Target, an RlpA-like double-psi beta-barrel domain-containing protein from Metarhizium: MYSITTAVAAILALTLTAKAQTISGQFTHYDIGLVACGETHDNTEMVAAISKDRFGPSTTLCGRKLRIHYEDKSAEVTIVDSCQDCSSSSLDLSPAAFTALVGSHEPGRVDGTWEFI

Starting minibinder, 79 residues: FYEELVRQLEDDFDFWYYVLARLKEYYRRPGKENYERALRLVRTAIEKVRKGPPSEDARFWLENFEKIEEELRRKLAEQ

The predicted pose of the binder on its target:
């Protein structure tokens, strides 16, 4: 009876589709100060701005964490801000986050991937 | 200036982000005058949100603007 086998396969497929989606986009950096979430932060914090269309009219992403990847490095950042000029696949990172991932801030823009966690 | 334009804008997605962008511009150049300008702008925005239609989104942005006002008061006191 392969009904049991079919059910197991369906469960595995559902668990695989429940994994966080990896988004390919660009990373830039900016000086942190006053942010959309209403606090202030500084350049040493691991924080990021997400696009205006993802941040939305509600600020429910404030405090949400992302994992960001560049080459063989990764880091975690907290969403604290909205980026007006970002595409929906891009992030504007704090200098600390950008340097931790890229190794310097000399590049103004790099390609990378990220996901919600 | 910006206070009058803000009063004319509808309470929506573009209004909140317009105010935020102007506040960031003032905050980027720290100093008594710019903190005072930012404080006047955020207070105008708070007043407008309070007079407008209530919504969950308006409540979140009111809270965020109120936090920004408090931070600007602290910065101004440090001048």
């Amino acid at each position: 009876m392969y009904s049991i086998t079919t059910a197991v396969a369906a469960i595995l497929a559902l668990t695989l589709t429940a994994k966080a989606q990896t988004i390919s986009g660009q990373f830039t950096h900016y000086d942190i100060g006053l942010v959309a979430c209403g606090e202030t932060h500084d350049n040493t914090e691991m924080v990021a701005a997400i696009s205006k269309d993802r941040f939305g009219p509600s600020t429910t992403l404030c405090g949400r964490k992302l994992r960001i990847h560049y080459e063989d490095k990764s880091a975690e950042v907290t969403i604290v801000d909205s980026c007006q000029d970002c595409s929906s696949s891009s992030l504007d990172l704090s200098p600390a986050a950008f340097t931790a991932l890229v190794g310097s801030h000399e590049p103004g823009r790099v390609d990378g991937t990220w996901e919600f966690i | 200036f910006y206070e009058e334009l803000v009063r004319q804008l509808e309470d929506d997605f573009d209004f909140w982000y317009y105010v935020l962008a102007r506040l960031k511009e003032y905050y980027r150049r720290p100093g008594k005058e710019n903190y005072e300008r930012a404080l006047r702008l955020v207070r105008t925005a708070i007043e407008k949100v309070r007079k407008g239609p209530p919504s969950e989104d308006a409540r979140f942005w009111l809270e965020n603007f109120e936090k920004i006002e408090e931070e600007l008061r602290r910065k101004l006191a440090e001048q």

The site consists mainly of two target loops, L34 to T40 and G56 to C62, with nearby K52, F55, D81 and S82. The binder faces it with helix 2 (including positions 13 to 27) and helix 4 (including 57 to 77). All structures and binding outcomes are predictions from modelled interfaces, not measurements. Each variant is made from the current lead, initially the starting design, and compared with it.

Would L20V with K48R strengthen binding? L20 rests on target A36, while K48, in helix 3, has no steady contact.

Result: No, predicted binding is much weaker, and no reliable pose emerges. Shorter valine may leave a gap in this particular interface.

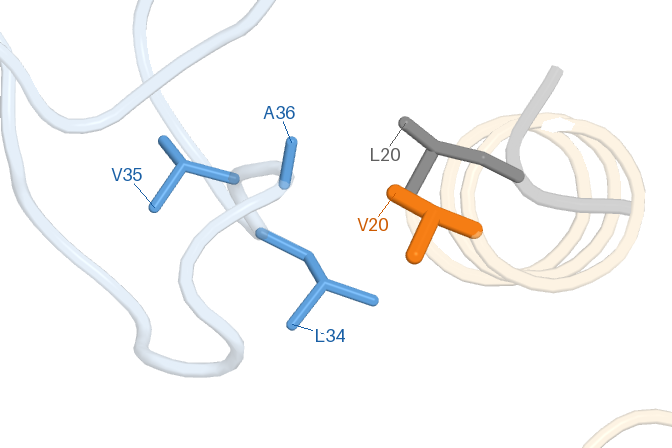
L20V beside target L34, V35 and A36, with the old side chain gray, the new one orange and target residues blue. In every panel, a dashed line is a polar contact in that particular model; the text follows the consensus of the predictions, so the two can differ.

Is L20V with I68L likely to gain or lose affinity? L20 touches target A36, and I68 meets target L34 and G38.

Result: A large loss is predicted, with no dependable placement. Even conservative hydrophobic replacements change shape, which may spoil the fit here.

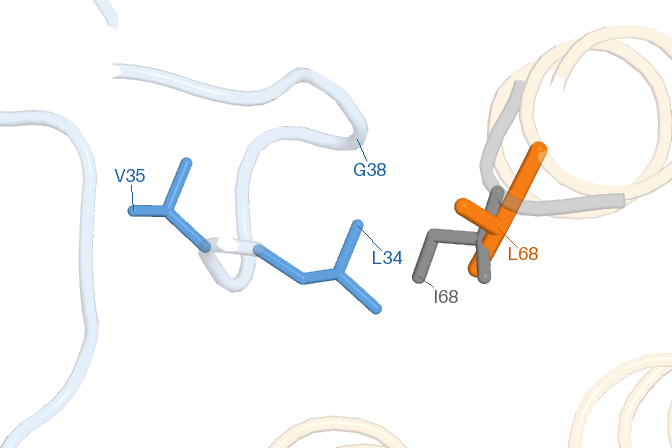
I68L near target L34, V35 and G38.

D57E with N64R: tighter, looser or the same? D57 touches target P57 and hydrogen-bonds to target S58. N64 touches target C37 and hydrogen-bonds to the backbone of target A36.

Result: About the same in the model, so the current lead stays. E57 keeps only target P57, while R64 touches target C37 and hydrogen-bonds to target T60. Gains and losses may cancel.

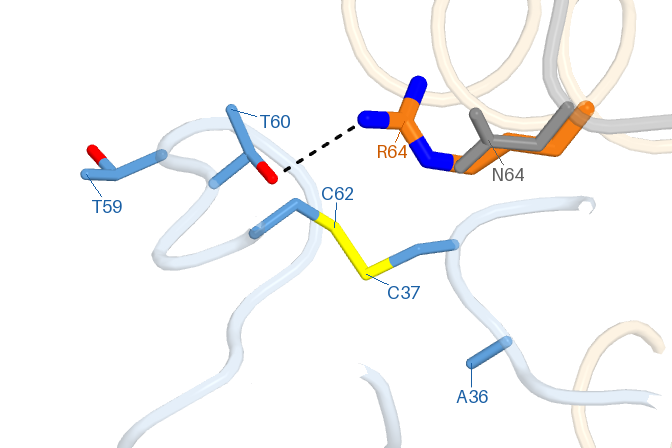
N64R among target A36, C37, T59, T60 and C62.

Does K24E with E71D do anything to binding? K24 forms a salt bridge with target D81, and E71 touches target T40.

Result: Yes, it greatly weakens predicted binding, leaving the pose uncertain. A negative side chain facing target D81 plausibly turns attraction into repulsion.

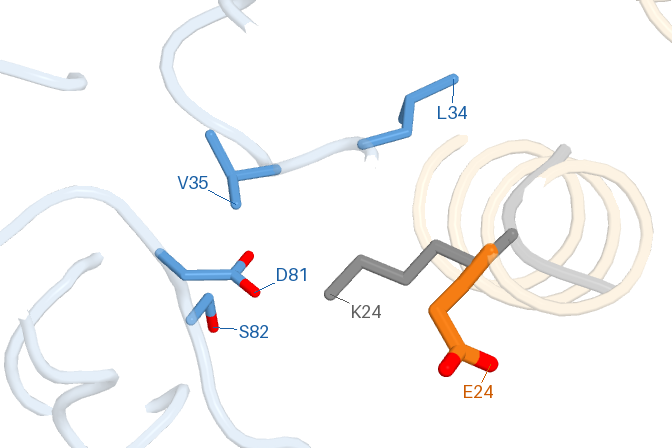
K24E, laid onto the current lead's pose, near target D81 and S82.

If the binder carried W16S and N64Y, would it bind more strongly? W16 lies against target P57, and N64 engages target A36 and C37.

Result: No, it is expected to bind more weakly, and its placement is unresolved. Lost ring packing at 16 or crowding at 64 could contribute.

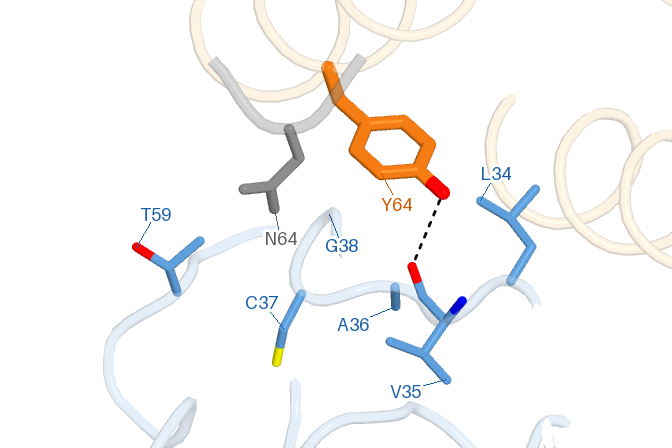
N64Y beside target A36, C37 and G38.

Should D14Y with D57S raise or lower affinity? D14 only grazes target K52, while D57 meets target P57 and S58.

Result: Predicted affinity falls steeply, with no trustworthy pose. Serine may be a poor substitute for aspartate's hydrogen-bonding carboxylate, though neither replacement is tested alone.

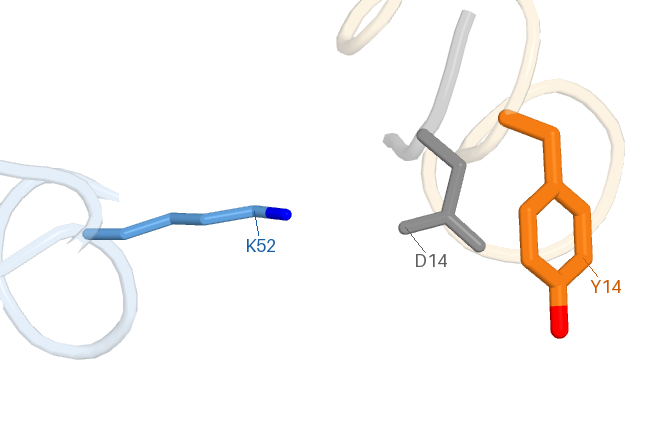
D14Y, overlaid on the current lead's pose, near target K52.

What is the verdict on Y17I, Y27F and N64S together? Y17 contacts target K52 and hydrogen-bonds to target G56 and S82. Y27 touches target G33 and L34, and N64 meets target A36 and C37.

Result: Looser, by prediction, with no settled pose. Losing the hydrogen bonds of Y17 is one possible cause.

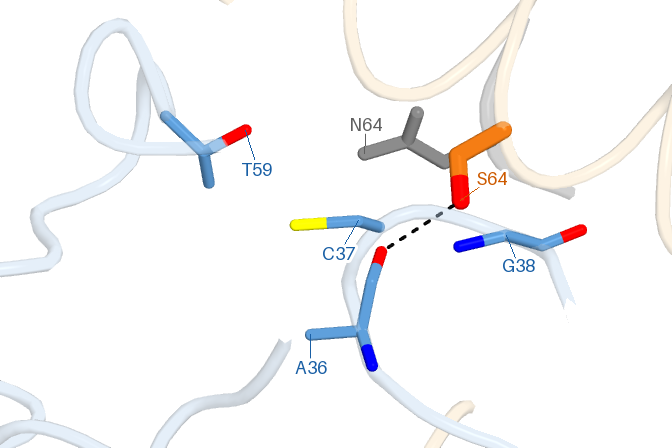
N64S near target A36, C37, G38 and T59.

Does L20T with D57Q affect binding? L20 sits on target A36, and D57 on target P57 and S58.

Result: Yes, computed binding is far weaker and the pose unreliable. Threonine brings polarity to a hydrophobic contact and glutamine removes a charge; either may hurt.

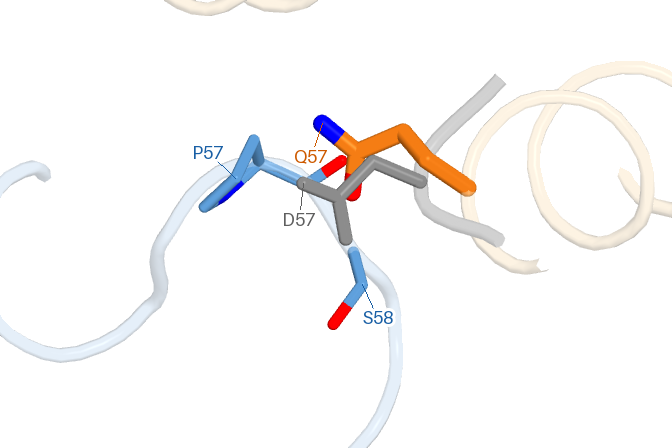
D57Q beside target P57 and S58.

Would Y27L, K67E and E71G make binding stronger? Y27 meets target G33 and L34, K67 touches target G38 and pairs with target E39, and E71 touches target T40.

Result: No, predicted binding weakens sharply, without a clear placement. E67 may repel target E39, while the smaller side chains offer less packing.

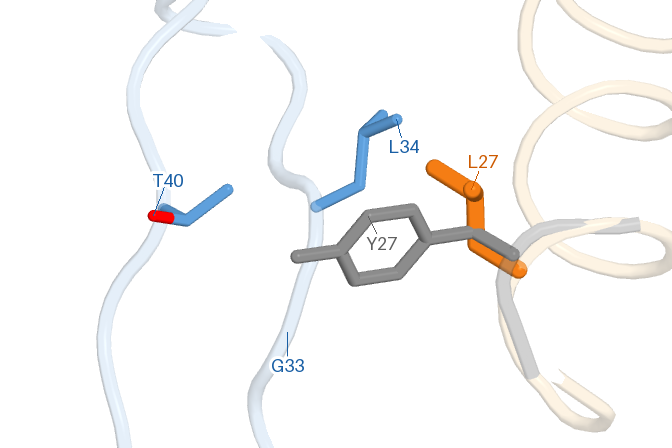
Y27L, laid onto the current lead's pose, near target G33, L34 and T40.

Is K24M with E71K likely to gain or lose affinity? K24 pairs with target D81, and E71 rests on target T40.

Result: A heavy loss is expected, and the pose is uncertain. Methionine has roughly lysine's reach without its charge, again suggesting that the salt bridge matters, although position 71 changes too.

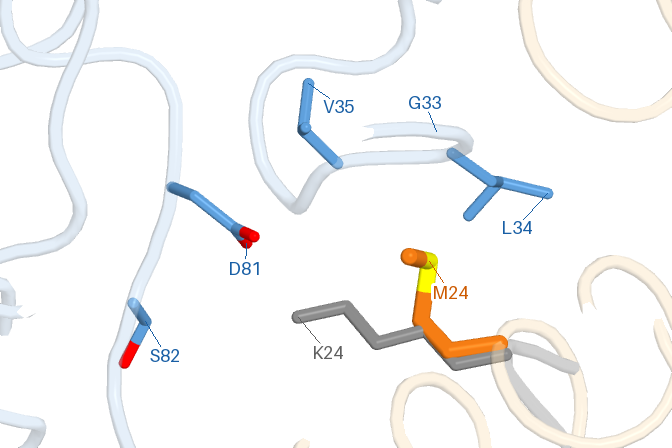
K24M, overlaid on the current lead's pose, near target L34, V35 and D81.

F13Y, W16Y and L20Y: tighter, looser or unchanged? F13 contacts target K52, G56 and P57, W16 shares target P57, and L20 touches target A36.

Result: Much looser in the model, with no convincing pose. Tyrosine may be too bulky at 20, but the other replacements could also contribute.

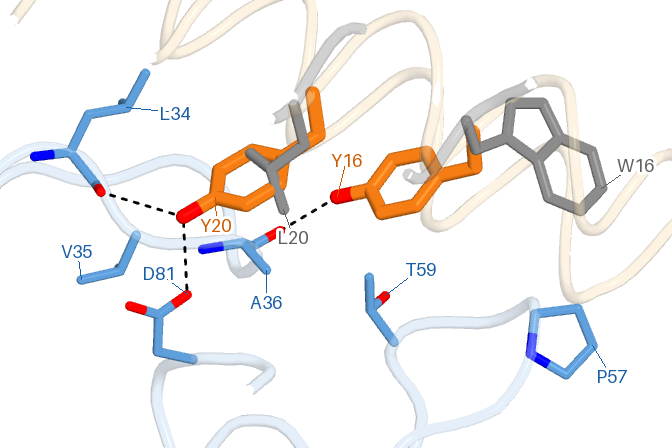
L20Y and W16Y near target L34, A36 and P57.

Do K24N, D57K and F60E alter binding? K24 pairs with target D81, D57 engages target P57 and S58, and F60 leans on target T60.

Result: Yes, they weaken predicted binding severely, and placement is unresolved. Giving up a salt bridge, a hydrogen-bond acceptor and an aromatic contact together probably costs too much.

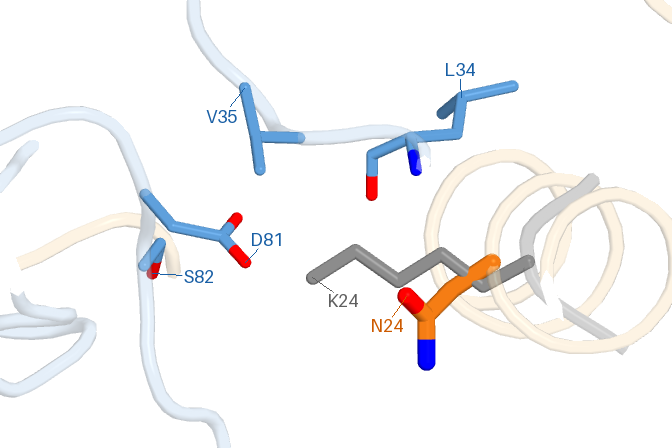
K24N, laid onto the current lead's pose, near target D81 and S82.

If the binder carried W16F, N64R and I68L, would binding strengthen? W16 touches target P57, N64 engages target A36 and C37, and I68 meets target L34 and G38.

Result: Yes, predicted binding is stronger, and this variant becomes the current lead. The pose shifts. R64 forms a salt bridge with target E39, touches target G38 and hydrogen-bonds to the backbone of target C37. L68 keeps target L34, while F16 has no steady contact. The new charge pair may help, but N64R also appears in the neutral variant with D57E, so its value seems to depend on context.

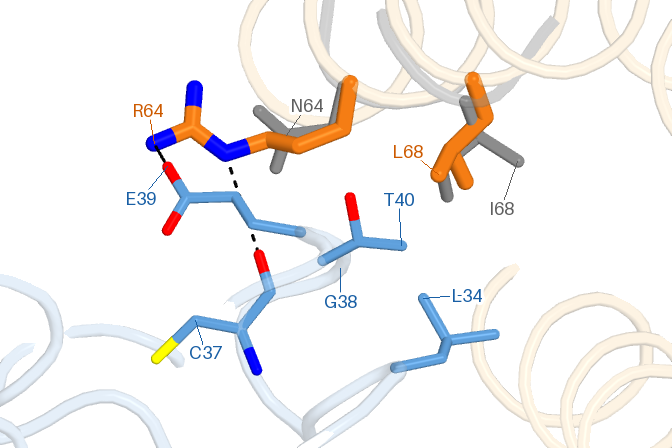
N64R and I68L near target L34, C37, G38 and E39, with the old binder laid onto the new pose.

Should F65L with A77E raise or lower affinity? Neither F65 nor A77 touches the target consistently.

Result: Predicted affinity drops. Neither new side chain makes a steady contact, and binder L23 gains one with target L34. The contacts do not explain the loss.

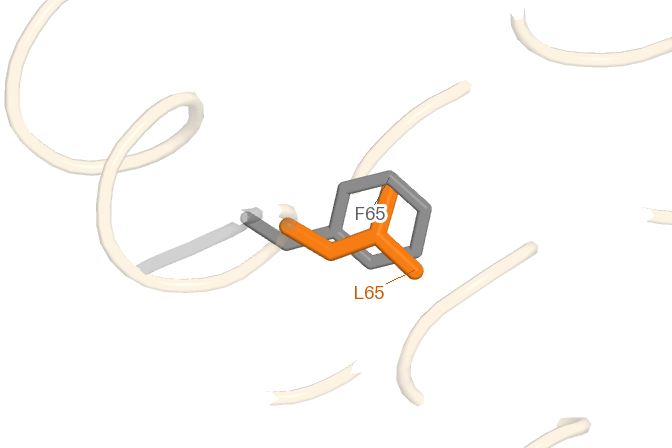
F65L, with no target residue close enough to draw.

What is the verdict on Y17R, F60Q and R64N? Y17 has no steady contact in the current lead, F60 rests on target T59 and C62, and R64 engages target C37, G38 and E39.

Result: Far looser, by prediction, in a shifted pose. Q60 and N64 hydrogen-bond to the target backbone at T59 and A36, respectively, but R17 sits against the positive target K52. Repulsion, lost aromatic packing and the missing salt bridge probably outweigh those bonds.

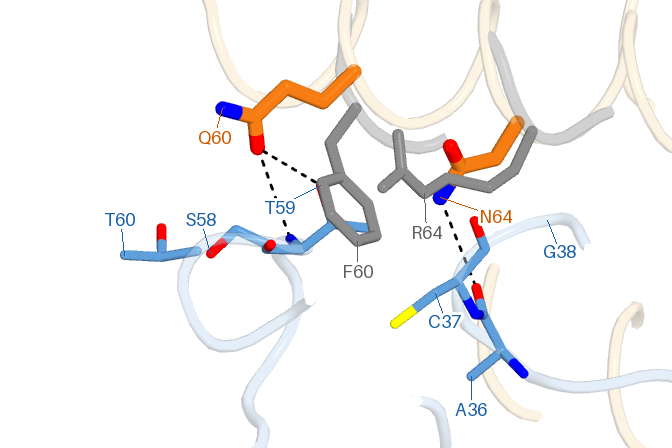
R64N and F60Q near target A36, C37, G38 and T59, with the old binder laid onto the new pose.

Does L20V with W61Y do anything to binding? L20 now touches target L34 and A36, and W61 lies against target C37, G38 and T59.

Result: Yes, it greatly strengthens predicted binding, and both replacements join the current lead. Y61 keeps tryptophan's contacts and adds a hydrogen bond to the backbone of target A36, which V20 still touches. F13 gains target F55, G56 and S58, though R64 loses its backbone bond. Since L20V appears in two earlier losses, valine may fit only alongside the smaller ring at 61 or in the shifted pose.

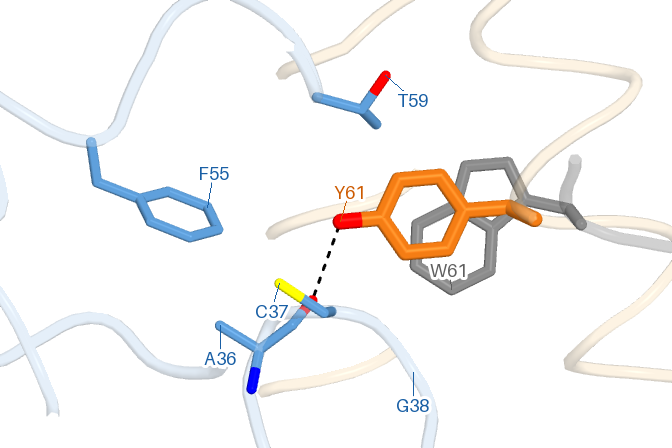
W61Y among target A36, C37, G38, F55 and T59.

Would Y27E with D57E strengthen binding? Y27 touches target L34. D57 sits against target S58 and T59, hydrogen-bonding to both the backbone and side chain of the latter.

Result: No, predicted binding is much weaker, so the current lead stays. E27 touches target G33 and L34 and bonds to the latter's backbone, but E57 merely brushes target S58. Glutamate may be too long for the bonds to target T59. The starting design lacks those bonds, which could explain why it tolerates D57E alongside N64R.

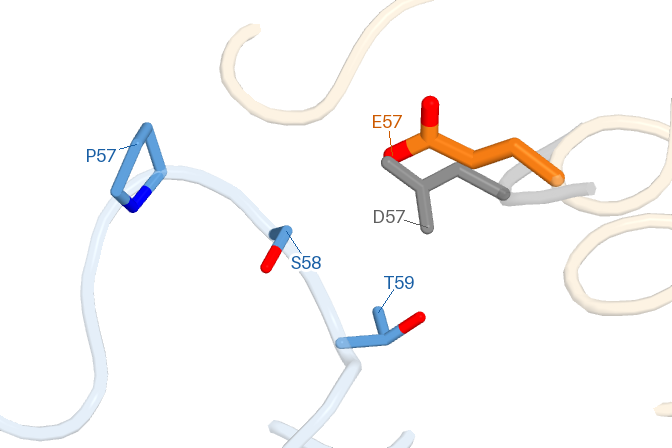
D57E beside target P57, S58 and T59.

The best design carries W16F, L20V, W61Y, N64R and I68L, and is predicted to bind far better than the start, with a confidently modelled interface: FYEELVRQLEDDFDFFYYVVARLKEYYRRPGKENYERALRLVRTAIEKVRKGPPSEDARFYLERFEKLEEELRRKLAEQ

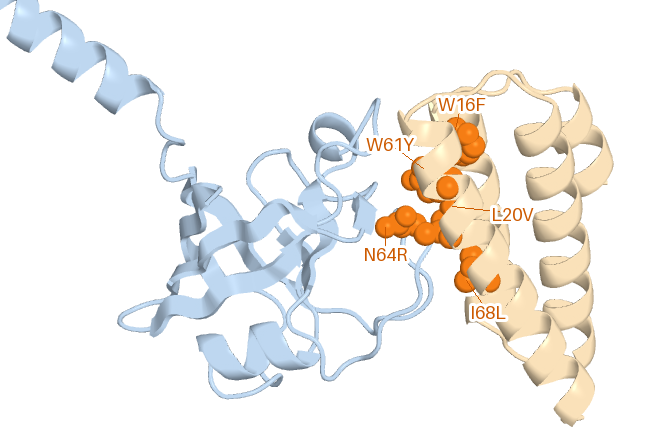
The final complex, with the target pale blue, the binder pale orange and side chains that differ from the start as orange spheres.

On binder helix 2, the predictions favor aromatic F13 across target F55 to T59, Y17 hydrogen-bonded to target S82, a compact hydrophobic residue at 20 over target A36, and positive K24 opposite target D81. On helix 4, they favor short, acidic D57 at target T59, aromatic F60 by target C37 and C62, Y61 bonded to the backbone of target A36, and R64 opposite target E39. Binder Y27 and L68 cover target L34.

The predictions disfavor like charges facing target D81, E39 or K52, loss of the charge at binder position 24, polar or bulky residues at 20, and polar replacements for F60. Every variant combines replacements, so these preferences are inferences, and V20 is best kept with Y61 in the setting where the pair is predicted to help.